# A nanobody against a PqqD family chaperone

A proline stood at the head of a short helix on the target, the PqqD family peptide modification chaperone of Nocardioides yefusunii. Around it lay aliphatic side chains, several carboxylates and a serine-bearing loop. Together they formed the site for a nanobody (VHH).

Target sequence: MSNAADAPLPAAPAAGSGALSHSPDVAHTSVDPSGRHALVDLSSPSTPPRILAGPAAVIWECVDGSRDRAAVVAAVADEVGLSPDEVRDDVEGFVGELLGLGLLREGPA

Starting nanobody: QVQLVESGGGLVQAGGSLRLSCAASGRLRGVYRMGWFRQAPGKERESVAAIGWRRGGTHYADSVKGRFTISRDNSKNTVYLQMNSLKPEDTAVYYCAAEEWKGRGVNNYYTYWGQGTQVTVSS

Co-folded model of the target and the binder:
């Protein structure tokens, strides 16, 4: 009785949810130096561009394809000079909203 | 509250230079970006340059790239705009502004503004 132990790559990571990334179906650009971003969902071309400014733009910028939700919270906190506890609810709420709209993707844990 | 005070505006000939300063004071915790905006007569106010509070990342309007430089002196909580190769089209009132994290549901887009300083570039 043995089995093929695959020591593969594992699988592993349940470090909370997986890494977040911008959806490949979304075009985005900085619209001016002030930090605003315009997002266009290319899979729905009749939808008007969505403008992210202020905290929303900071959150968007901190999603770089390598960070899970907790790491995004930490990156935002560092960028704005606050503690993770002070930004967590806002960041997690907005990340959830963007995931629901299909503007972000979340990889496997 | 945050107070912003601009200085350094004035009259200069085309091709000349000016350096604007913006001194920030008050409760600066949560301020994460500062920027310069300008408004010429009959035009809407536009973003010119911005700088990040912690890492100093800089961004510029295409119309000023290569001519203007934004910088910050952390010891004085002061942001500067060095304006070189000035053109008559740069004539405007220049405003310093600051952006503070107050959460996603609050209007945080550049909540604090200075009173403005006039820059006039003669041909």
């Amino acid at each position: 009785m043995s089995n093929a132990a695959d020591a593969p790559l594992p699988a592993a990571p349940a470090a909370g949810s997986g890494a977040l990334s911008h959806s490949p179906d979304v075009a985005h650009t900085s619209v001016d130096p002030s930090g605003r971003h315009a997002l266009v969902d290319l899979s729905s071309p009749s939808t008007p561009p969505r403008i992210l400014a202020g905290p929303a733009a900071v959150i968007w910028e901190c999603v770089d394809g390598s960070r899970d939700r907790a790491a995004v919270v930490a990156a935002v906190a560092d960028e704005v000079g606050l503690s993770p506890d002070e930004v967590r609810d806002d960041v997690e709420g907005f990340v959830g909203e963007l995931l629901g709209l299909g503007l972000l993707r979340e990889g496997p844990a | 509250q945050v107070q912003l005070v601009e200085s350094g505006g004035g009259l200069v000939q085309a091709g000349g230079s000016l350096r604007l300063s913006c001194a920030a004071s008050g409760r600066l915790r949560g301020v994460y970006r500062m920027g310069w905006f300008r408004q010429a007569p009959g035009k809407e106010r536009e973003s010119v340059a911005a700088i990040g509070w912690r890492r100093g990342g800089t961004h510029y309007a295409d119309s000023v790239k290569g001519r203007f430089t934004i910088s910050r002196d952390n010891s004085k909580n002061t942001v500067y705009l060095q304006m070189n190769s000035l053109k008559p089209e740069d004539t405007a009132v220049y405003y310093c502004a600051a952006e503070e994290w107050k959460g996603r549901g609050v209007n945080n887009y550049y909540t604090y503004w200075g009173q403005g300083t006039q820059v006039t570039v003669s041909s």

Every structure was computed, and every reported effect came from a model's assessment of the interface rather than from measurement. Each trial altered the best design so far, called the parent sequence. Residues are numbered sequentially along each chain, without an antibody numbering scheme.

## 1. Trp101 to His

Changing Trp101 to His in CDR3 made predicted binding far weaker. The tryptophan had nestled among the target's Pro55, Ile59, Val76, Val80, Leu82, Val87 and Val91. With histidine, the complex could not be placed reliably. A smaller, more polar ring was probably a poor fit for this hydrophobic pocket.

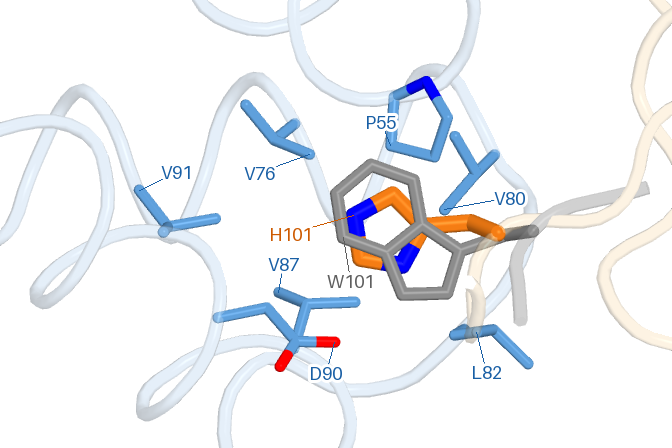
Trp101 to His, with the old side chain gray, the new one orange and target residues, including Pro55, Val80 and Val87, blue. These views use one predicted model apiece and draw its polar contacts as dashes; a bond that most other predictions lack is treated as absent in the text.

## 2. Tyr32 to Trp

The substitution of Tyr32 to Trp in CDR1 came out behind in the prediction. Both rings rested on the target's Val58 and Val80. Binder Trp101 gained a hydrogen bond to target Asp90, but binder Arg29 left target Leu82, and binder Arg33 lost its salt bridge to target Glu61. The bulkier ring may have displaced its CDR1 neighbours.

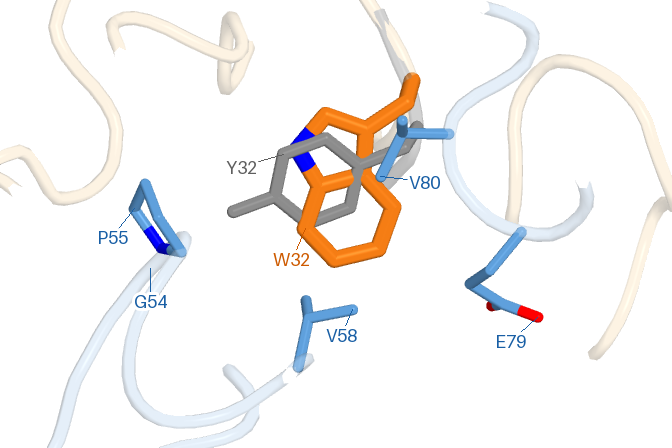
Tyr32 to Trp beside the target's Val58 and Val80.

## 3. Gly103 to Ala

Gly103 to Ala, in CDR3, gave a poorer predicted binder. The glycine had grazed the target's Pro55 and Asp90, whereas alanine grazed only Asp90. In the framework, binder Ser47 lost contact with target Asp32. These small differences did not clearly explain the result.

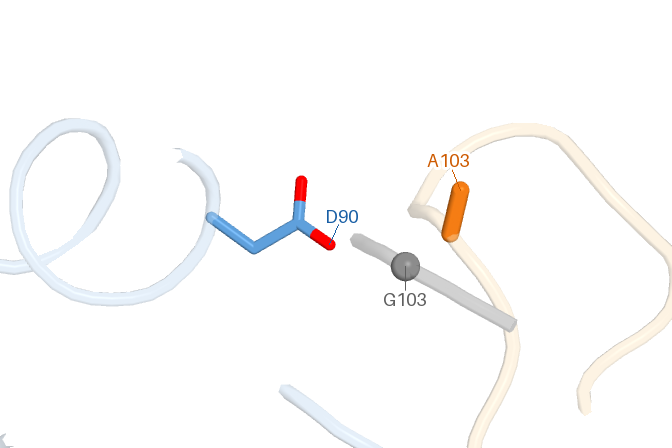
Gly103 to Ala near the target's Asp90.

## 4. Arg33 to Gly

Changing Arg33 to Gly in CDR1 was predicted to diminish binding. The arginine had linked the target's Ser34 backbone, by a hydrogen bond, with its Glu61, by a salt bridge. Glycine kept neither link, and binder Ser47, Ala61 and Tyr109 also lost contacts with the target's Pro33–Ser34 loop. The arginine probably helped hold that loop against the nanobody.

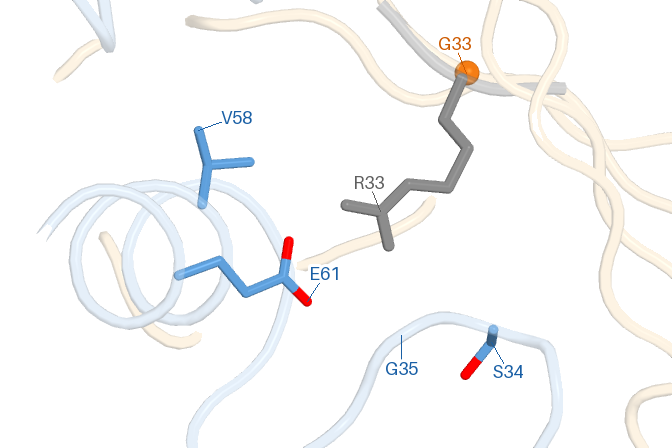
Arg33 to Gly with the target's Ser34 and Glu61.

## 5. Tyr109 to Thr

Tyr109 to Thr, in CDR3, left predicted binding about the same. The tyrosine had hydrogen-bonded to target Ser34 and lain against Arg36 and Ala53, while threonine only brushed Ala53, Gly54 and Pro55. New contacts from binder Gly105 and Val106 to target Asp90 may have compensated. Without an advance, the parent sequence was retained.

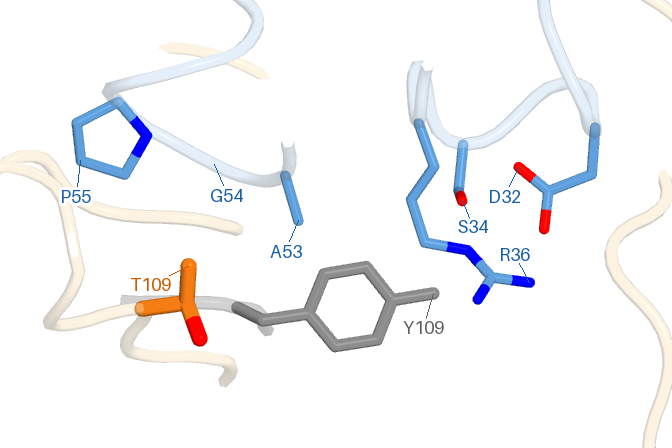
Tyr109 to Thr among the target's Ser34, Arg36 and Ala53.

## 6. Tyr32 to Ile and Arg54 to Lys

Combining Tyr32 to Ile with Arg54 to Lys in CDR2 made predicted binding weaker. Isoleucine kept target Val80 and reached Gly54 and Pro55, but left Val58. Lysine preserved the positive charge, yet lost the arginine's salt bridge and backbone hydrogen bond to target Asp78. Either substitution, or both, could have been responsible.

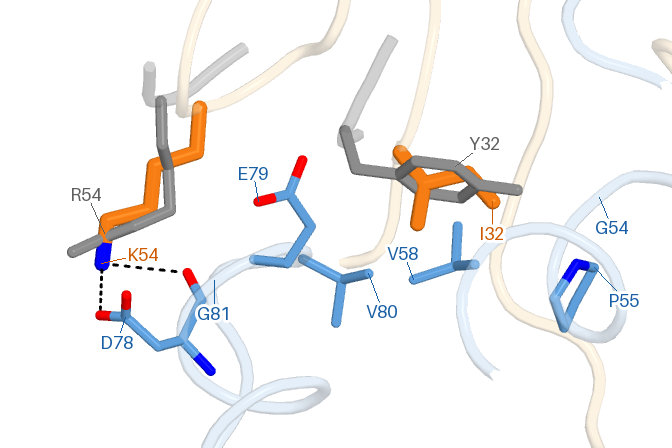
Tyr32 to Ile and Arg54 to Lys with the target's Pro55, Val58, Asp78 and Val80.

## 7. Gly103 to Ser

With Gly103 to Ser, the design came out about level in the prediction. Serine only skimmed target Asp90. Binder Tyr32 gained a hydrogen bond to the backbone of target Gly54, while binder Asn108 slipped off target Pro55. Since serine was tolerated, the earlier setback with alanine was hard to blame on size alone.

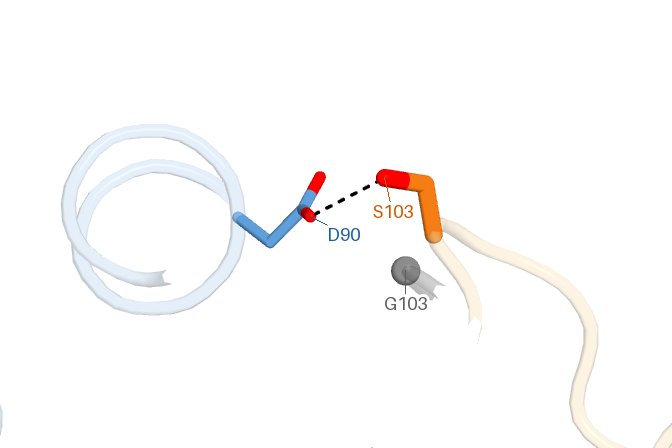
Gly103 to Ser near the target's Asp90.

## 8. His59 to Asp and Trp101 to His

His59 to Asp in CDR2, together with Trp101 to His, came out far behind in the prediction. Aspartate lay against target Pro33, as the original histidine had. Binder His101 touched the target's Pro55, Val80, Leu82 and Val87, but missed Ile59, Val76 and Val91. Given the first trial, the underfilled pocket was probably enough to explain the loss.

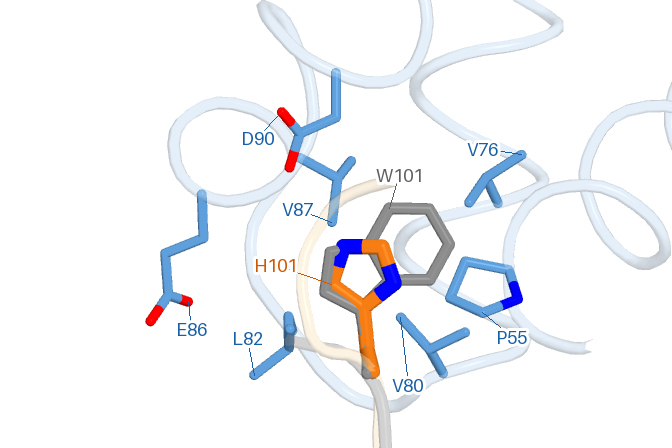
Trp101 to His among the target's Pro55, Val76, Val80, Leu82 and Val87.

## 9. Tyr32 to Val

Tyr32 to Val produced a much poorer predicted binder. Valine still met the target's Val58 and Val80, but binder Arg33 and Tyr109 lost their hydrogen bonds to target Ser34, despite some new packing nearby. Hydrophobic character alone seemed insufficient at this position, where the tyrosine's shape may have set how the surfaces met.

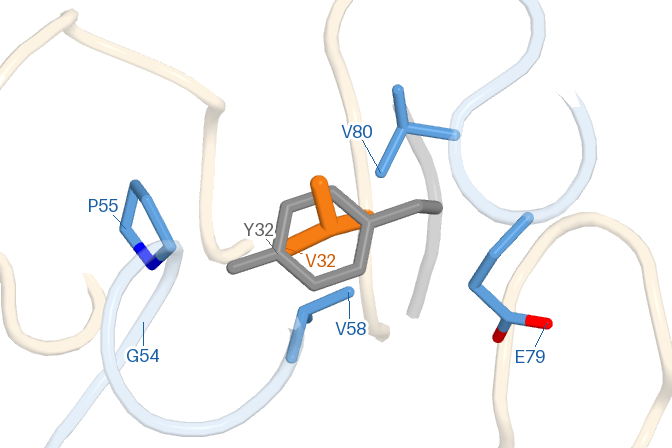
Tyr32 to Val beside the target's Val58 and Val80.

## 10. Arg55 to Ser and Gly103 to Asn

Pairing Arg55 to Ser in CDR2 with Gly103 to Asn hardly changed predicted binding. Salt bridges from the arginine to the target's Asp78 and Glu79 gave way to a glancing contact with Glu79. The asparagine only brushed target Asp90. Those bridges may have been worth little, as is common near solvent, although opposing effects of the two substitutions remained possible.

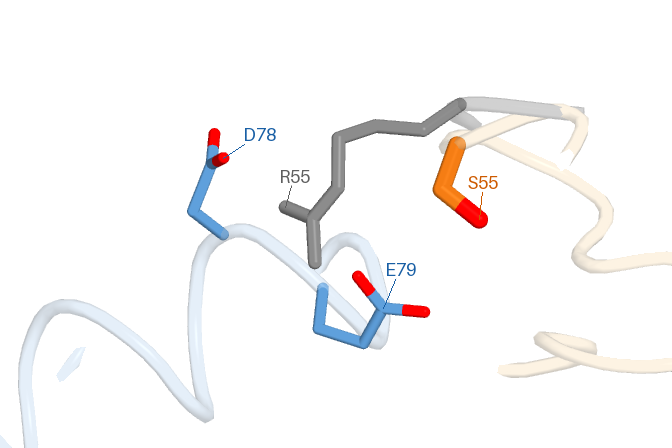
Arg55 to Ser with the target's Asp78 and Glu79.

## 11. Arg33 to Asn

Predicted binding was weaker with Arg33 to Asn. The short, neutral amide scarcely reached target Ser34, and replaced neither the backbone hydrogen bond there nor the salt bridge to target Glu61. Together with the glycine result, this suggested that the position needed the arginine's length, its charge or both.

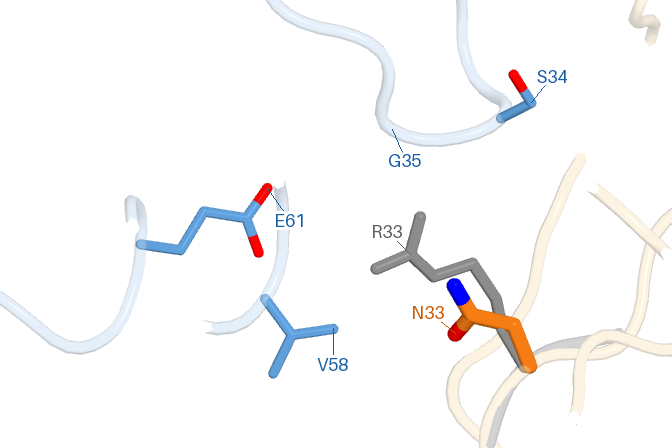
Arg33 to Asn with the target's Ser34 and Glu61.

## 12. Arg104 to Gly

Arg104 to Gly, in CDR3, came out ahead in the prediction and became the parent sequence. The arginine had made only marginal contact with target Asp90, despite their opposite charges, whereas glycine formed a backbone hydrogen bond to it. Glycine's flexibility perhaps let the loop turn toward the carboxylate.

Elsewhere, binder Tyr32 gained packing against target Gly54. The design advanced even though binder Phe37 and Ser47 lost packing on target Ser34, binder Trp101 left target Val91, and binder Arg55 approached the like-charged target Arg67.

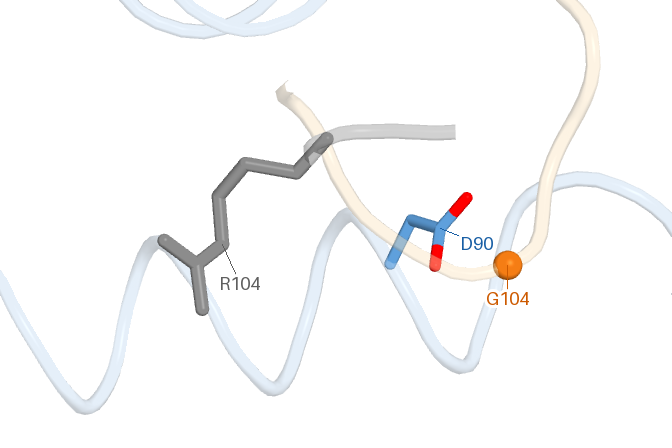
Arg104 to Gly near the target's Asp90, with the old binder superimposed on the new pose.

## 13. Gly103 to Leu and Tyr110 to Glu

Together, Gly103 to Leu and Tyr110 to Glu in CDR3 were predicted to boost binding, and both entered the parent sequence. Where glycine had only skimmed target Asp90, leucine settled against the target's Leu82, Glu86 and Val87, while binder Trp101 gave up target Ile59 and Leu82. Binder position 110 had no lasting contact immediately before or after. Added nonpolar packing was a plausible cause, but this trial could not separate the substitutions.

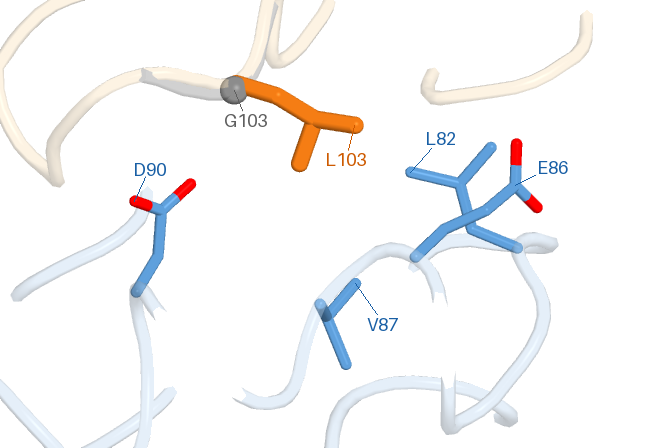
Gly103 to Leu among the target's Leu82, Glu86 and Val87.

## 14. Arg55 to Ser

On its own, Arg55 to Ser made little difference to predicted binding and was not kept. The salt bridge to target Asp78 disappeared, but the backbone hydrogen bond to target Glu79 persisted, and serine added another hydrogen bond to that residue. A positive charge appeared dispensable here.

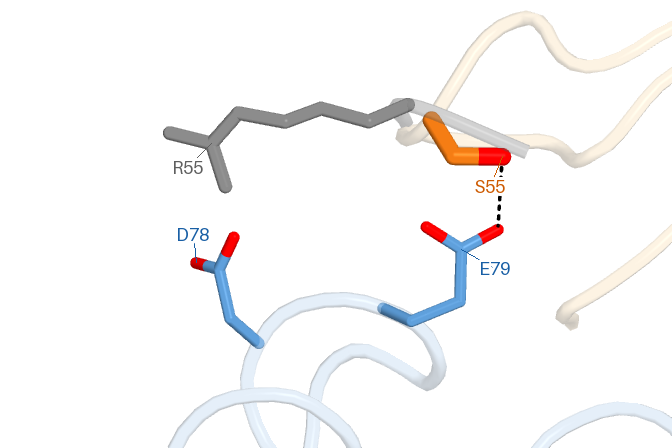
Arg55 to Ser beside the target's Asp78 and Glu79.

## 15. Tyr32 to Asp

Tyr32 to Asp was predicted to diminish binding sharply. The tyrosine now spanned the target's Gly54, Pro55, Val58 and Val80, and aspartate reached only the valines. A carboxylate against this nonpolar surface probably shed water without finding a partner. A new hydrogen bond from binder His59 to target Glu61 did not make up the loss.

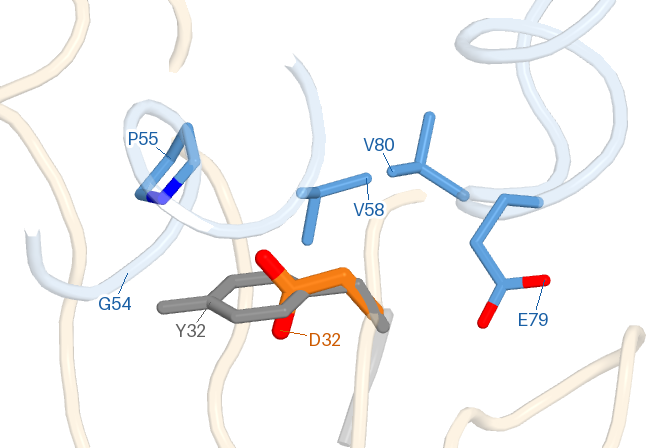
Tyr32 to Asp with the target's Gly54, Pro55, Val58 and Val80.

## 16. Trp53 to Ser

Trp53 to Ser, in CDR2, yielded a comparable predicted binder and was set aside. The tryptophan had merely grazed target Glu79, to which the serine made a backbone hydrogen bond. Unlike binder Trp101, this large ring seemed to contribute little to the interface.

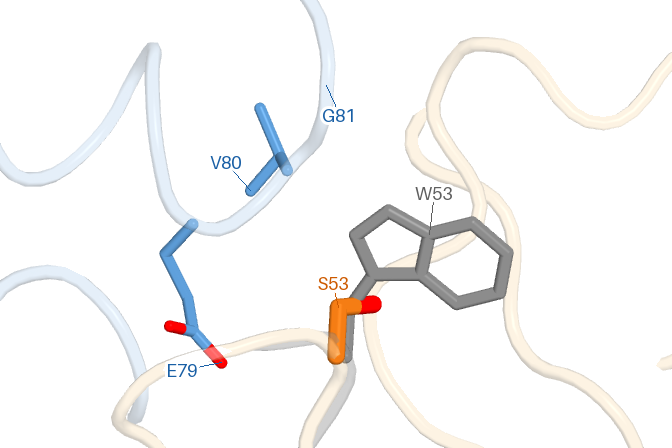
Trp53 to Ser near the target's Glu79, Val80 and Gly81.

## 17. Trp53 to Leu

Predicted binding also held roughly steady with Trp53 to Leu, and the parent sequence stood. Leucine lost the faint contact with target Glu79 and found no consistent replacement. Aromatic, aliphatic and small polar residues had all fared alike, suggesting a position at the edge of the interface.

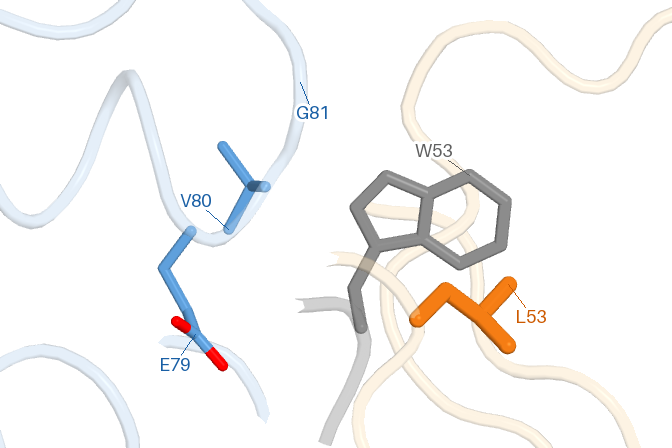
Trp53 to Leu near the target's Glu79, Val80 and Gly81.

## 18. Leu103 to Asn

Leu103 to Asn came out behind in the prediction. Close packing against the target's Leu82, Glu86 and Val87 dwindled to light contact with Glu86, Val87 and Asp90, and binder Val106 left target Pro55. Asparagine is similar in shape to leucine but polar. With binder Glu110 present in both designs, the comparison supported a contribution from leucine's nonpolar surface.

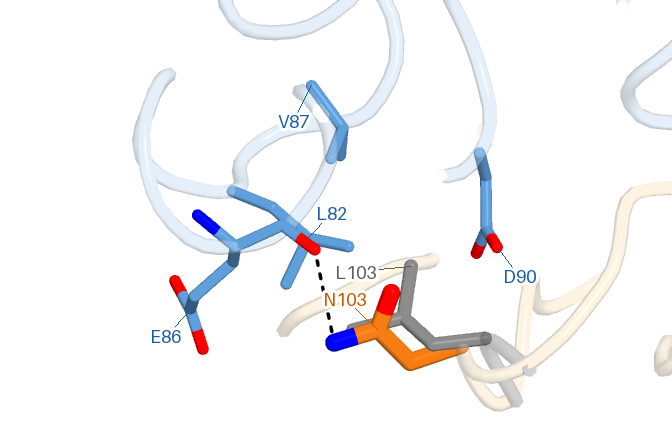
Leu103 to Asn among the target's Leu82, Glu86, Val87 and Asp90.

## What the predictions favored

The best design came from trial 13 and carried Gly103 to Leu, Arg104 to Gly and Tyr110 to Glu. It was a better predicted binder than the starting nanobody, with a confidently modelled interface.

Final nanobody: QVQLVESGGGLVQAGGSLRLSCAASGRLRGVYRMGWFRQAPGKERESVAAIGWRRGGTHYADSVKGRFTISRDNSKNTVYLQMNSLKPEDTAVYYCAAEEWKLGGVNNYETYWGQGTQVTVSS

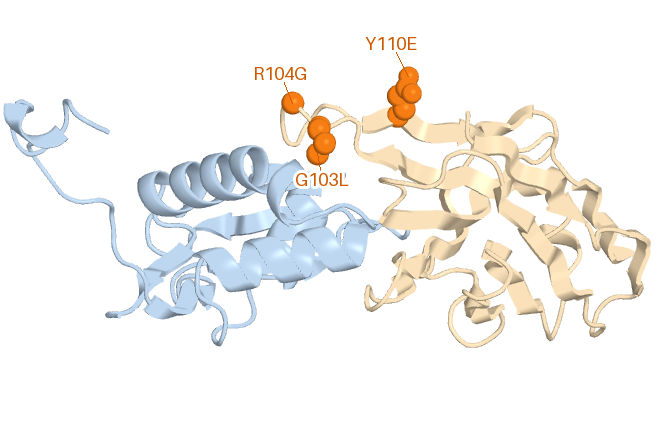
The final complex, with the target pale blue, the binder pale orange and side chains that differ from the start shown as orange spheres.

The predictions favored covering the target's hydrophobic surface with well-fitted side chains. Binder position 101 called for a large aromatic, with tryptophan lying against the target's Pro55, Val76, Val80 and Val87. Binder Tyr32 covered the target's Gly54, Pro55, Val58 and Val80, and outperformed both larger and smaller replacements. Binder Leu103 extended the nonpolar contact along target Leu82 and Val87.

Among polar contacts, the predictions favored binder Arg33, bridging the target's Ser34 backbone and Glu61, and a glycine at binder position 104, whose backbone met target Asp90. Binder positions 53, 55 and 109 tolerated the changes tried, while the individual value of Arg54 and Glu110 remained unresolved.

The substitutions to avoid, by these predictions, were histidine at binder position 101, a small or acidic residue at 32, a short neutral residue at 33, and a polar amide in place of Leu103.